Researcher: The target is a DUF4440 domain-containing protein from unclassified Verrucomicrobiota.

Target sequence: MSCSSFAQGKRSDVEEELLKLEKEFTEAIVKNDAEGIGRFLADDWVIIDADGAIIDKARFLGVIKSGDLSHQMMESDEVCVRIYGDTAIVTGLTATNGKFIGEEFSTQERGTDVFVKQDGRWRCVFSQLTRFCKQ

Starting binder: GSSNRKESLALAEIVKGWVKKYFGIDVSIEINDDGYVEIYVKLSPTSSITFWFLDEVVRLHYVGATSVSVDVKKDKVEELDKVLKRIAEF

Modeller: All structures and binding changes here are computed predictions, unconfirmed by measurement.

Researcher: The first round is A65→L/E79→N/V83→Y. Loop residue A65 grazes target I55, R59, F60 and V63. In the second helix, E79 lies against the like-charged target E103, and V83 meets target I101 and E103. Does the variant bind more tightly?

Modeller: No, predicted binding is far weaker, with no reliable pose. The larger leucine and tyrosine may crowd the interface.

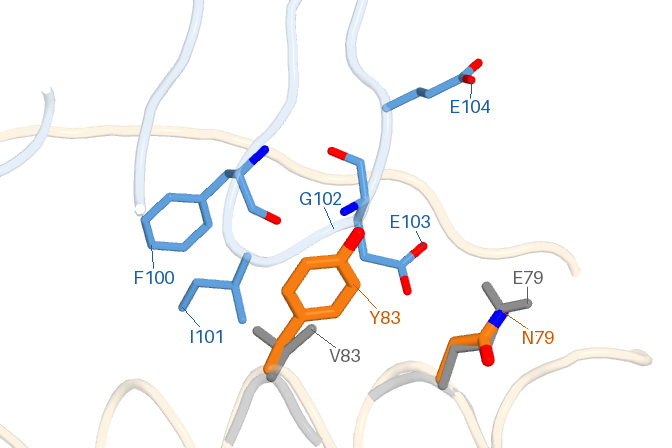
V83→Y/E79→N overlaid on the earlier pose near target I101 and E103, with old side chains gray, new ones orange and target residues blue. In every panel, a dashed line is a polar contact in that particular model; the text counts only contacts that most of the models share.

Researcher: Is V70→N/E79→D/V83→I a better binder? V70, on the fifth strand, rests against target F100, E103 and F105.

Modeller: It is predicted to be much poorer, and its placement is uncertain. Polar asparagine may suit those aromatic rings badly, while aspartate keeps the charge conflict.

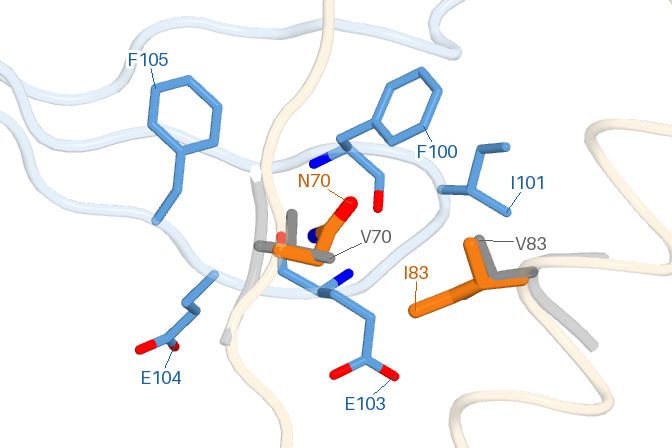
V70→N/V83→I overlaid on the earlier pose near target F100, I101 and F105.

Researcher: Is binding lost with T46→V/Y62→D/E79→K? Loop residue T46 brushes target R59, and Y62, on the fourth strand, contacts target F100.

Modeller: Yes, predicted binding declines sharply. V46 finds no lasting partner, though K79 forms a salt bridge with target E103. D62 still meets target F100, where a charge probably costs more than that bridge returns.

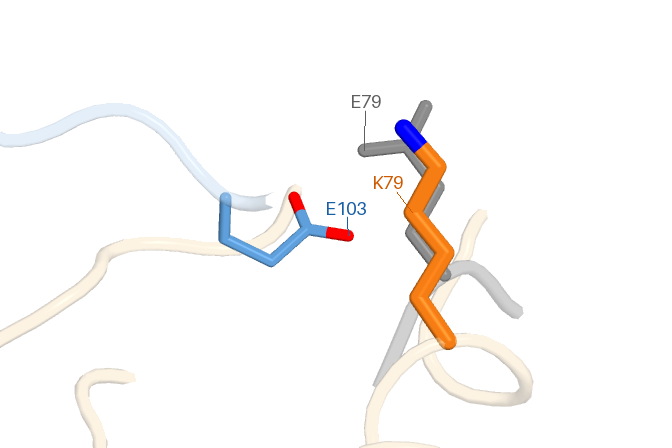
E79→K beside target E103.

Researcher: Is I87→L/F90→I likely to strengthen binding? I87, in the second helix, touches target F100, and the terminal F90 touches target D68.

Modeller: No, it probably weakens it greatly, leaving no dependable pose. Both positions stay hydrophobic, so shape may matter here.

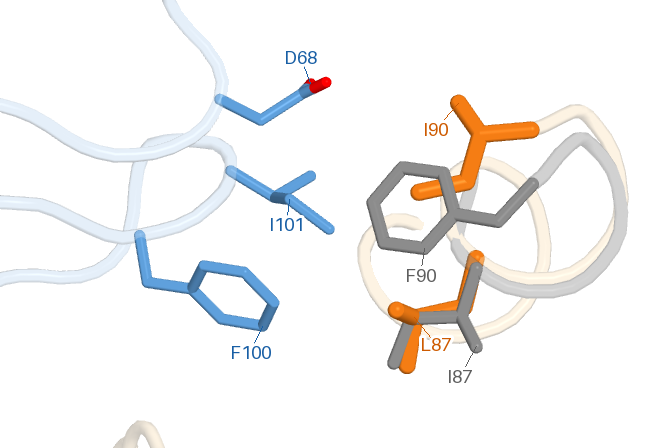
F90→I/I87→L overlaid on the earlier pose near target D68, F100 and I101.

Researcher: Rate T46→D/K82→Y. T46 only skims target R59, and helical K82 skims target I101, G102 and E103.

Modeller: Beneficial, most likely, and it becomes the best design so far. D46 makes a salt bridge with target R59, and Y82 settles against target I101. Either the charge pairing or the added hydrophobic cover could explain the gain.

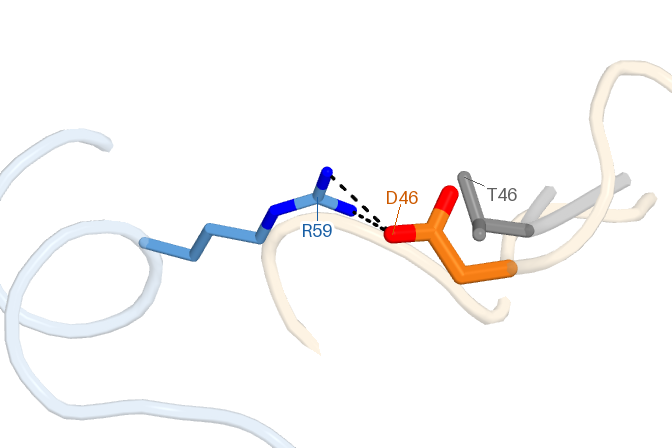
T46→D beside target R59.

Researcher: Does V68→P/V83→I/F90→L bind more tightly than that design? Loop residue V68 contacts target F100 and F105, V83 contacts target I101, and F90 now meets target D68, F100 and I101.

Modeller: No, modelled binding is far weaker. P68 keeps its partners and I83 adds target E103, but L90 lies against target V63 and D68, away from F100 and I101. Losing the ring's cover may be the cost.

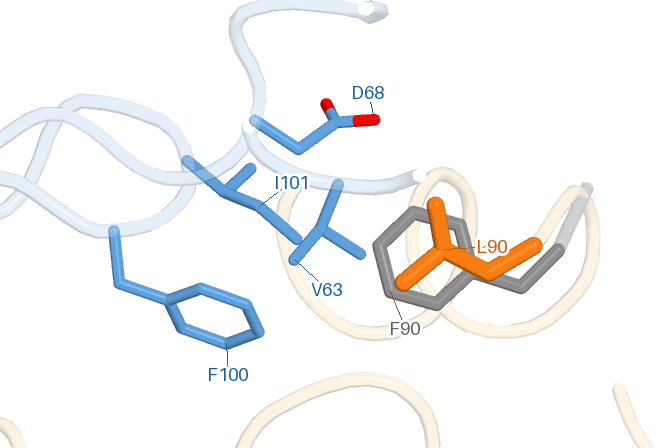
F90→L near target V63, D68, F100 and I101.

Researcher: Is A65→V/F90→L a better binder? A65 still only grazes the target around R59, and F90 has the same partners.

Modeller: It is predicted to be much poorer. V65 and L90 make only glancing contact, and D46 loses its bridge to target R59. The shared F90→L is a suspect, though never tested alone.

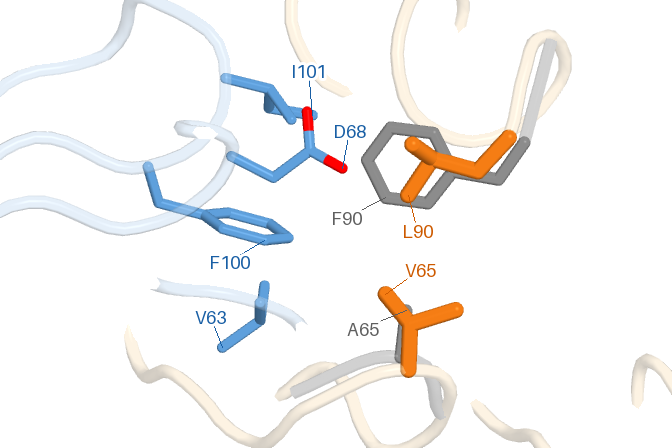
F90→L/A65→V near target V63, D68 and F100, with the old binder overlaid on the new pose.

Researcher: Is binding lost with S67→G/V70→L? Loop residue S67 hydrogen-bonds to target D49, and V70 touches target F100 and E103.

Modeller: Yes, computed binding falls steeply. L70 adds target F105, but glycine gives up the hydrogen bond, and I87 leaves target F100. The serine hydroxyl may help anchor the loop.

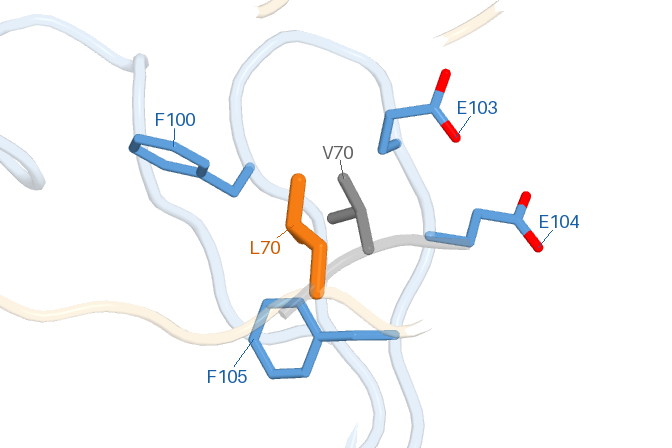
V70→L near target F100, E103 and F105.

Researcher: Is I87→N/F90→W likely to strengthen binding? Both current residues lie against target F100.

Modeller: No, it probably weakens it severely, and no trustworthy pose emerges. Asparagine removes hydrophobic surface, and tryptophan may be too bulky.

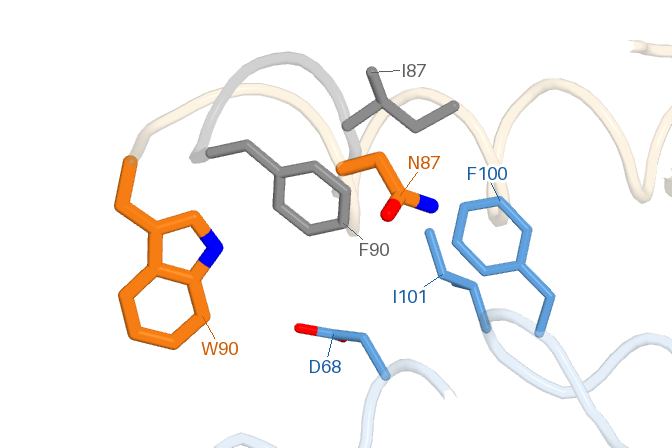
F90→W/I87→N overlaid on the earlier pose near target D68, F100 and I101.

Researcher: Rate H61→S/E79→Q/R86→Y. H61, on the fourth strand, hydrogen-bonds to target D51. E79 still faces target E103, and helical R86 bridges to target D68 and touches I101.

Modeller: Very harmful, most likely, with the placement unresolved. Removing the partners of both target aspartates could outweigh any relief from neutralizing E79.

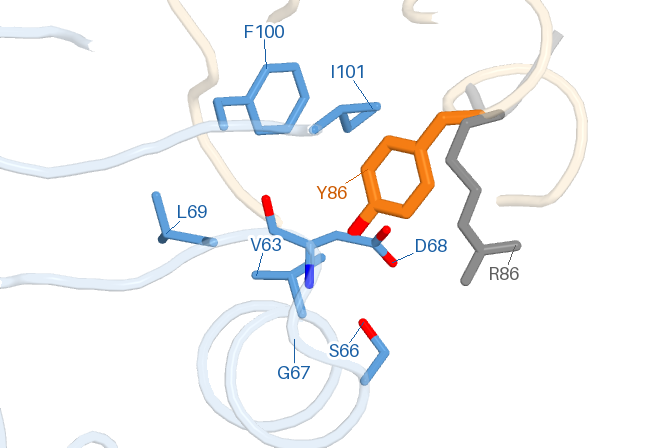
R86→Y overlaid on the earlier pose near target D68 and I101.

Researcher: Does S67→K/E79→R bind more tightly? S67 bonds to target D49, and E79 adjoins target E103.

Modeller: No, predicted binding is far weaker, without a credible pose. Both new charges look complementary, but lysine may be too long for serine's place.

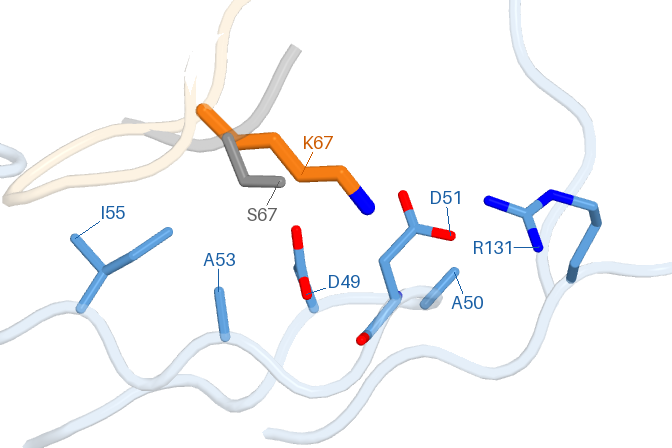
S67→K overlaid on the earlier pose near target D49 and D51.

Researcher: Is Y62→W/V68→Q a better binder? Both current residues contact target F100, and V68 also meets F105.

Modeller: It is expected to be much poorer, and the docking is unclear. This aromatic patch may resist the larger ring, the polar amide or both.

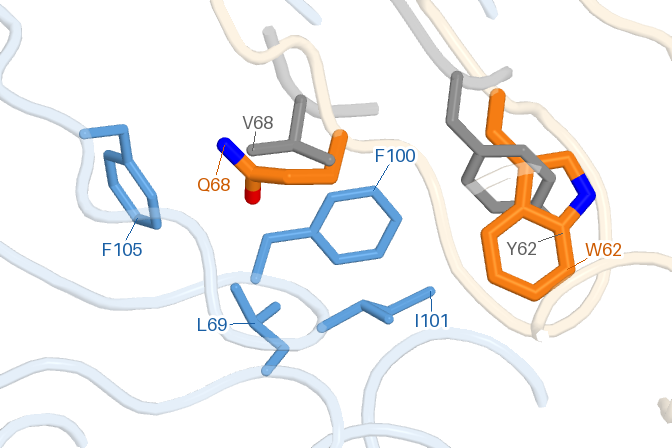
V68→Q/Y62→W near target F100 and F105.

Researcher: Is binding lost with V63→L/E79→L/R86→F? The binder's V63, on the fourth strand, starts out against target A53. E79 and R86 face target E103 and D68, respectively.

Modeller: Yes, predicted binding drops heavily, with no settled arrangement. Phenylalanine cannot form a salt bridge with target D68, which may contribute.

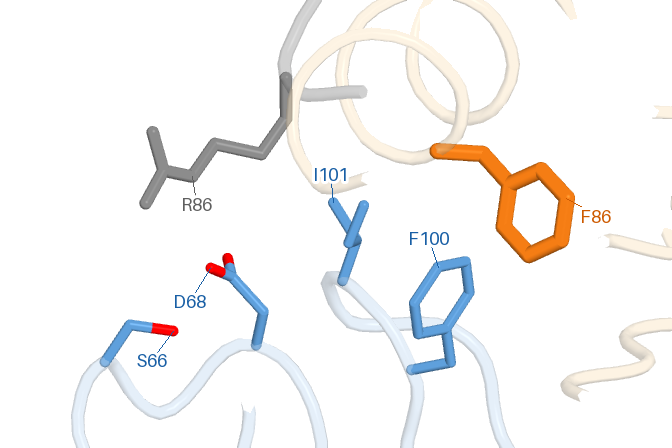
R86→F overlaid on the earlier pose near target D68 and I101.

Researcher: Is T66→A/V70→F/R86→K likely to strengthen binding? Loop residue T66 touches target V63 and F100, V70 touches target F100 and E103, and R86 pairs with target D68.

Modeller: No, it probably weakens it. K86 preserves the bridge, but A66 loses target V63 and F70 loses target F100. Poorer hydrophobic fit is a plausible cause.

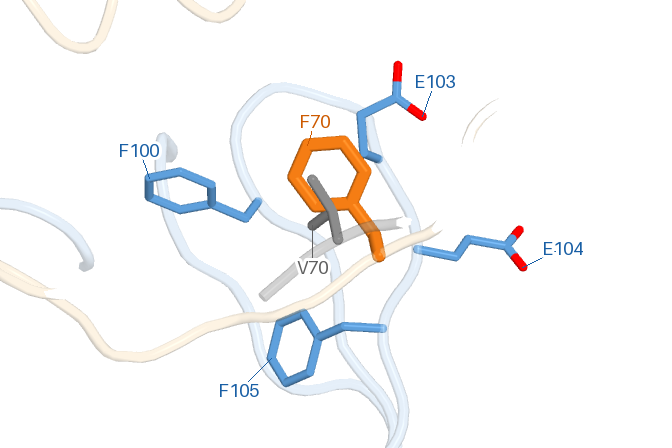
V70→F near target F100, E103 and F105.

Researcher: Rate Y82→A/R86→Q. Both current residues cover target I101, and R86 also pairs with target D68.

Modeller: Very harmful, most likely, and the pose is doubtful. Alanine offers little cover and glutamine has no charge, so the helix may lose its grip.

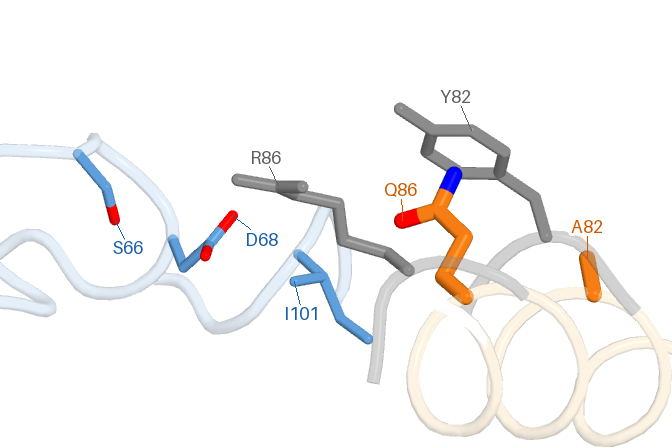
R86→Q/Y82→A near target D68 and I101.

Researcher: Does D71→N/E79→R/V83→I bind more tightly? D71, on the fifth strand, has no stable target partner. E79 adjoins target E103, and V83 touches target I101.

Modeller: Yes, it is predicted to bind more tightly and is now the best design so far. R79 bridges to target E103 and hydrogen-bonds to the backbone of target I101. I83 stays on target I101, and N71 grazes target E103. Turning repulsion into attraction plausibly helps, although a positive residue at 79 was not enough alongside other changes earlier.

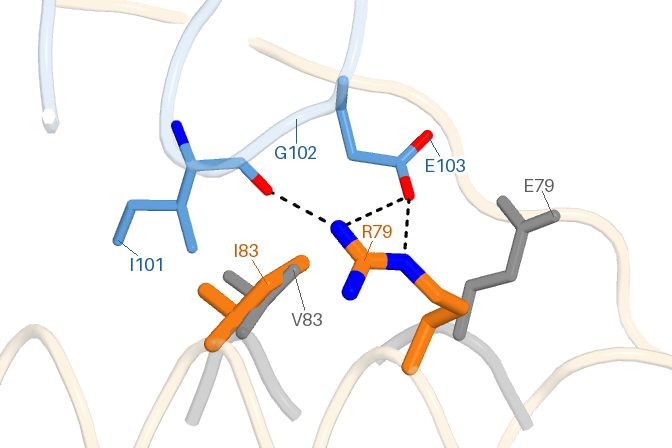
E79→R/V83→I near target I101, G102 and E103.

Researcher: Is A65→V/V68→P a better binder than that? A65 now rests against target R59 and V63, and V68 against target F100 and F105.

Modeller: Yes, it is predicted to be far better, and both changes carry forward. V65 meets target V63 and F100, while P68 keeps both aromatic partners. D46 trades its salt bridge for contact with target A53 and I54, including a hydrogen bond to the I54 backbone. Valine may fill space while proline stiffens the loop. Each change fared badly earlier, but on a different background and alongside F90→L.

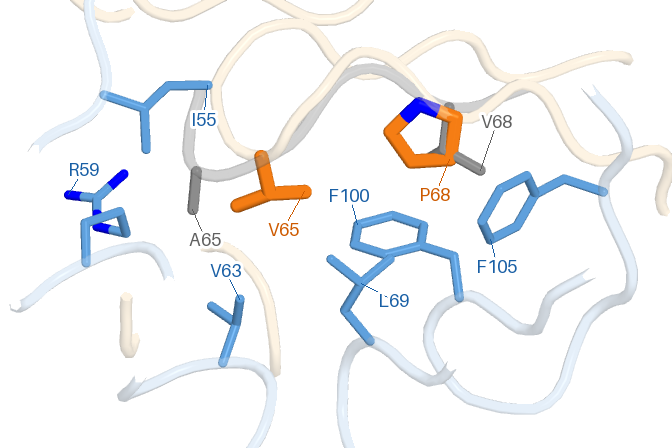
A65→V/V68→P near target V63, F100 and F105, with the old binder overlaid on the new pose.

Researcher: Is binding lost with D46→H/Y62→H/F90→L? D46 holds the target I54 backbone, Y62 touches target F100, and F90 meets target V63, D68 and F100.

Modeller: Yes, predicted binding declines. H62 and L90 keep their partners, but H46 only leans on target I54. The missing hydrogen bond may matter, as may V65 leaving target V63 and V70 leaving target F100.

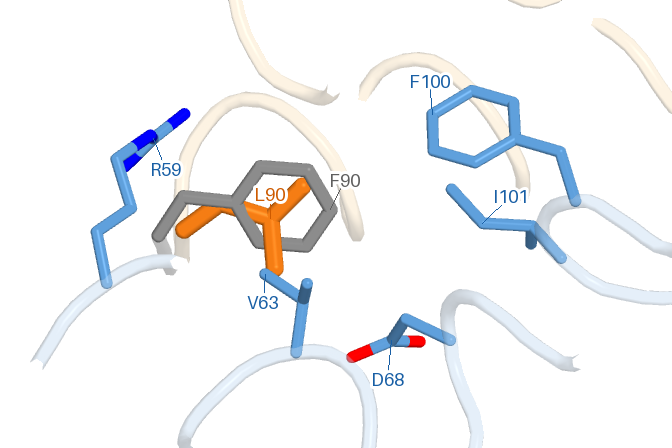
F90→L near target V63, D68 and F100.

Researcher: Is V63→K/G64→E/S69→I likely to strengthen binding? The binder's V63 now touches target D51. Loop residue G64 skims target D49, I55 and R59, and strand residue S69 skims target E104 and F105.

Modeller: No, it probably weakens it greatly. K63 stays against target D51, I69 brushes target F105, and E64 bridges to target R59. However, D46 loses target A53 and I54, suggesting that the larger side chains disturb the fit.

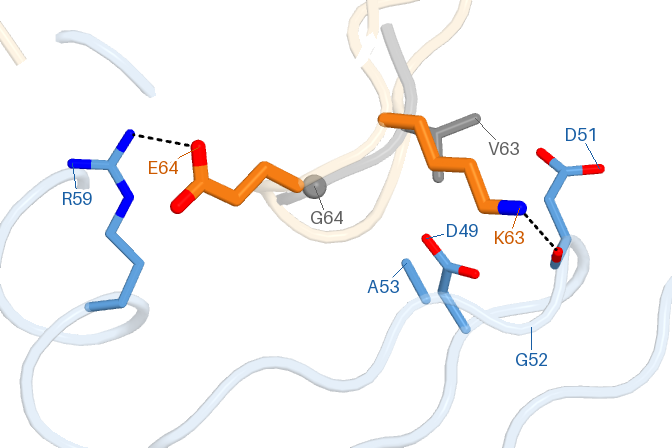
V63→K/G64→E near target D49, D51 and R59.

Researcher: Which design is best overall?

Modeller: The one carrying T46→D/A65→V/V68→P/D71→N/E79→R/K82→Y/V83→I. It is predicted to bind far better than the start, with a confidently modelled interface.

Its sequence: GSSNRKESLALAEIVKGWVKKYFGIDVSIEINDDGYVEIYVKLSPDSSITFWFLDEVVRLHYVGVTSPSVNVKKDKVERLDYILKRIAEF

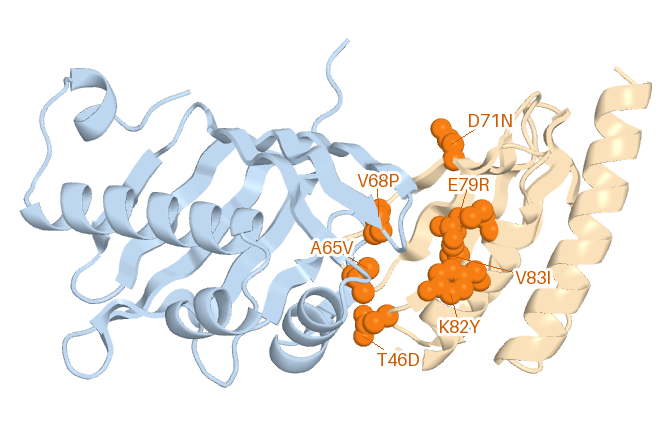
The final complex, with the target pale blue, the binder pale orange and the changed side chains as orange spheres.

Researcher: What does this target want from a binder?

Modeller: The predictions favor closely fitted hydrophobic cover. Binder Y62, V65, P68, V70, I87 and F90 gather around target F100, with P68 also on F105. Binder Y82 and I83 cover target I101, while T66 meets target I47, F60 and L129.

Around that core, they favor positive side chains at binder 79 and 86 for target E103 and D68. They also favor compact hydrogen-bonding groups: binder H61 and S67 for target D51 and D49, and D46 for the target I54 backbone.

They disfavor polar replacements around target F100, removing binder R86's charge, and replacing binder S67 or F90. A new salt bridge does not guarantee a predicted gain when packing or hydrogen bonds suffer. Because every round combines changes, these preferences for individual positions remain inferences.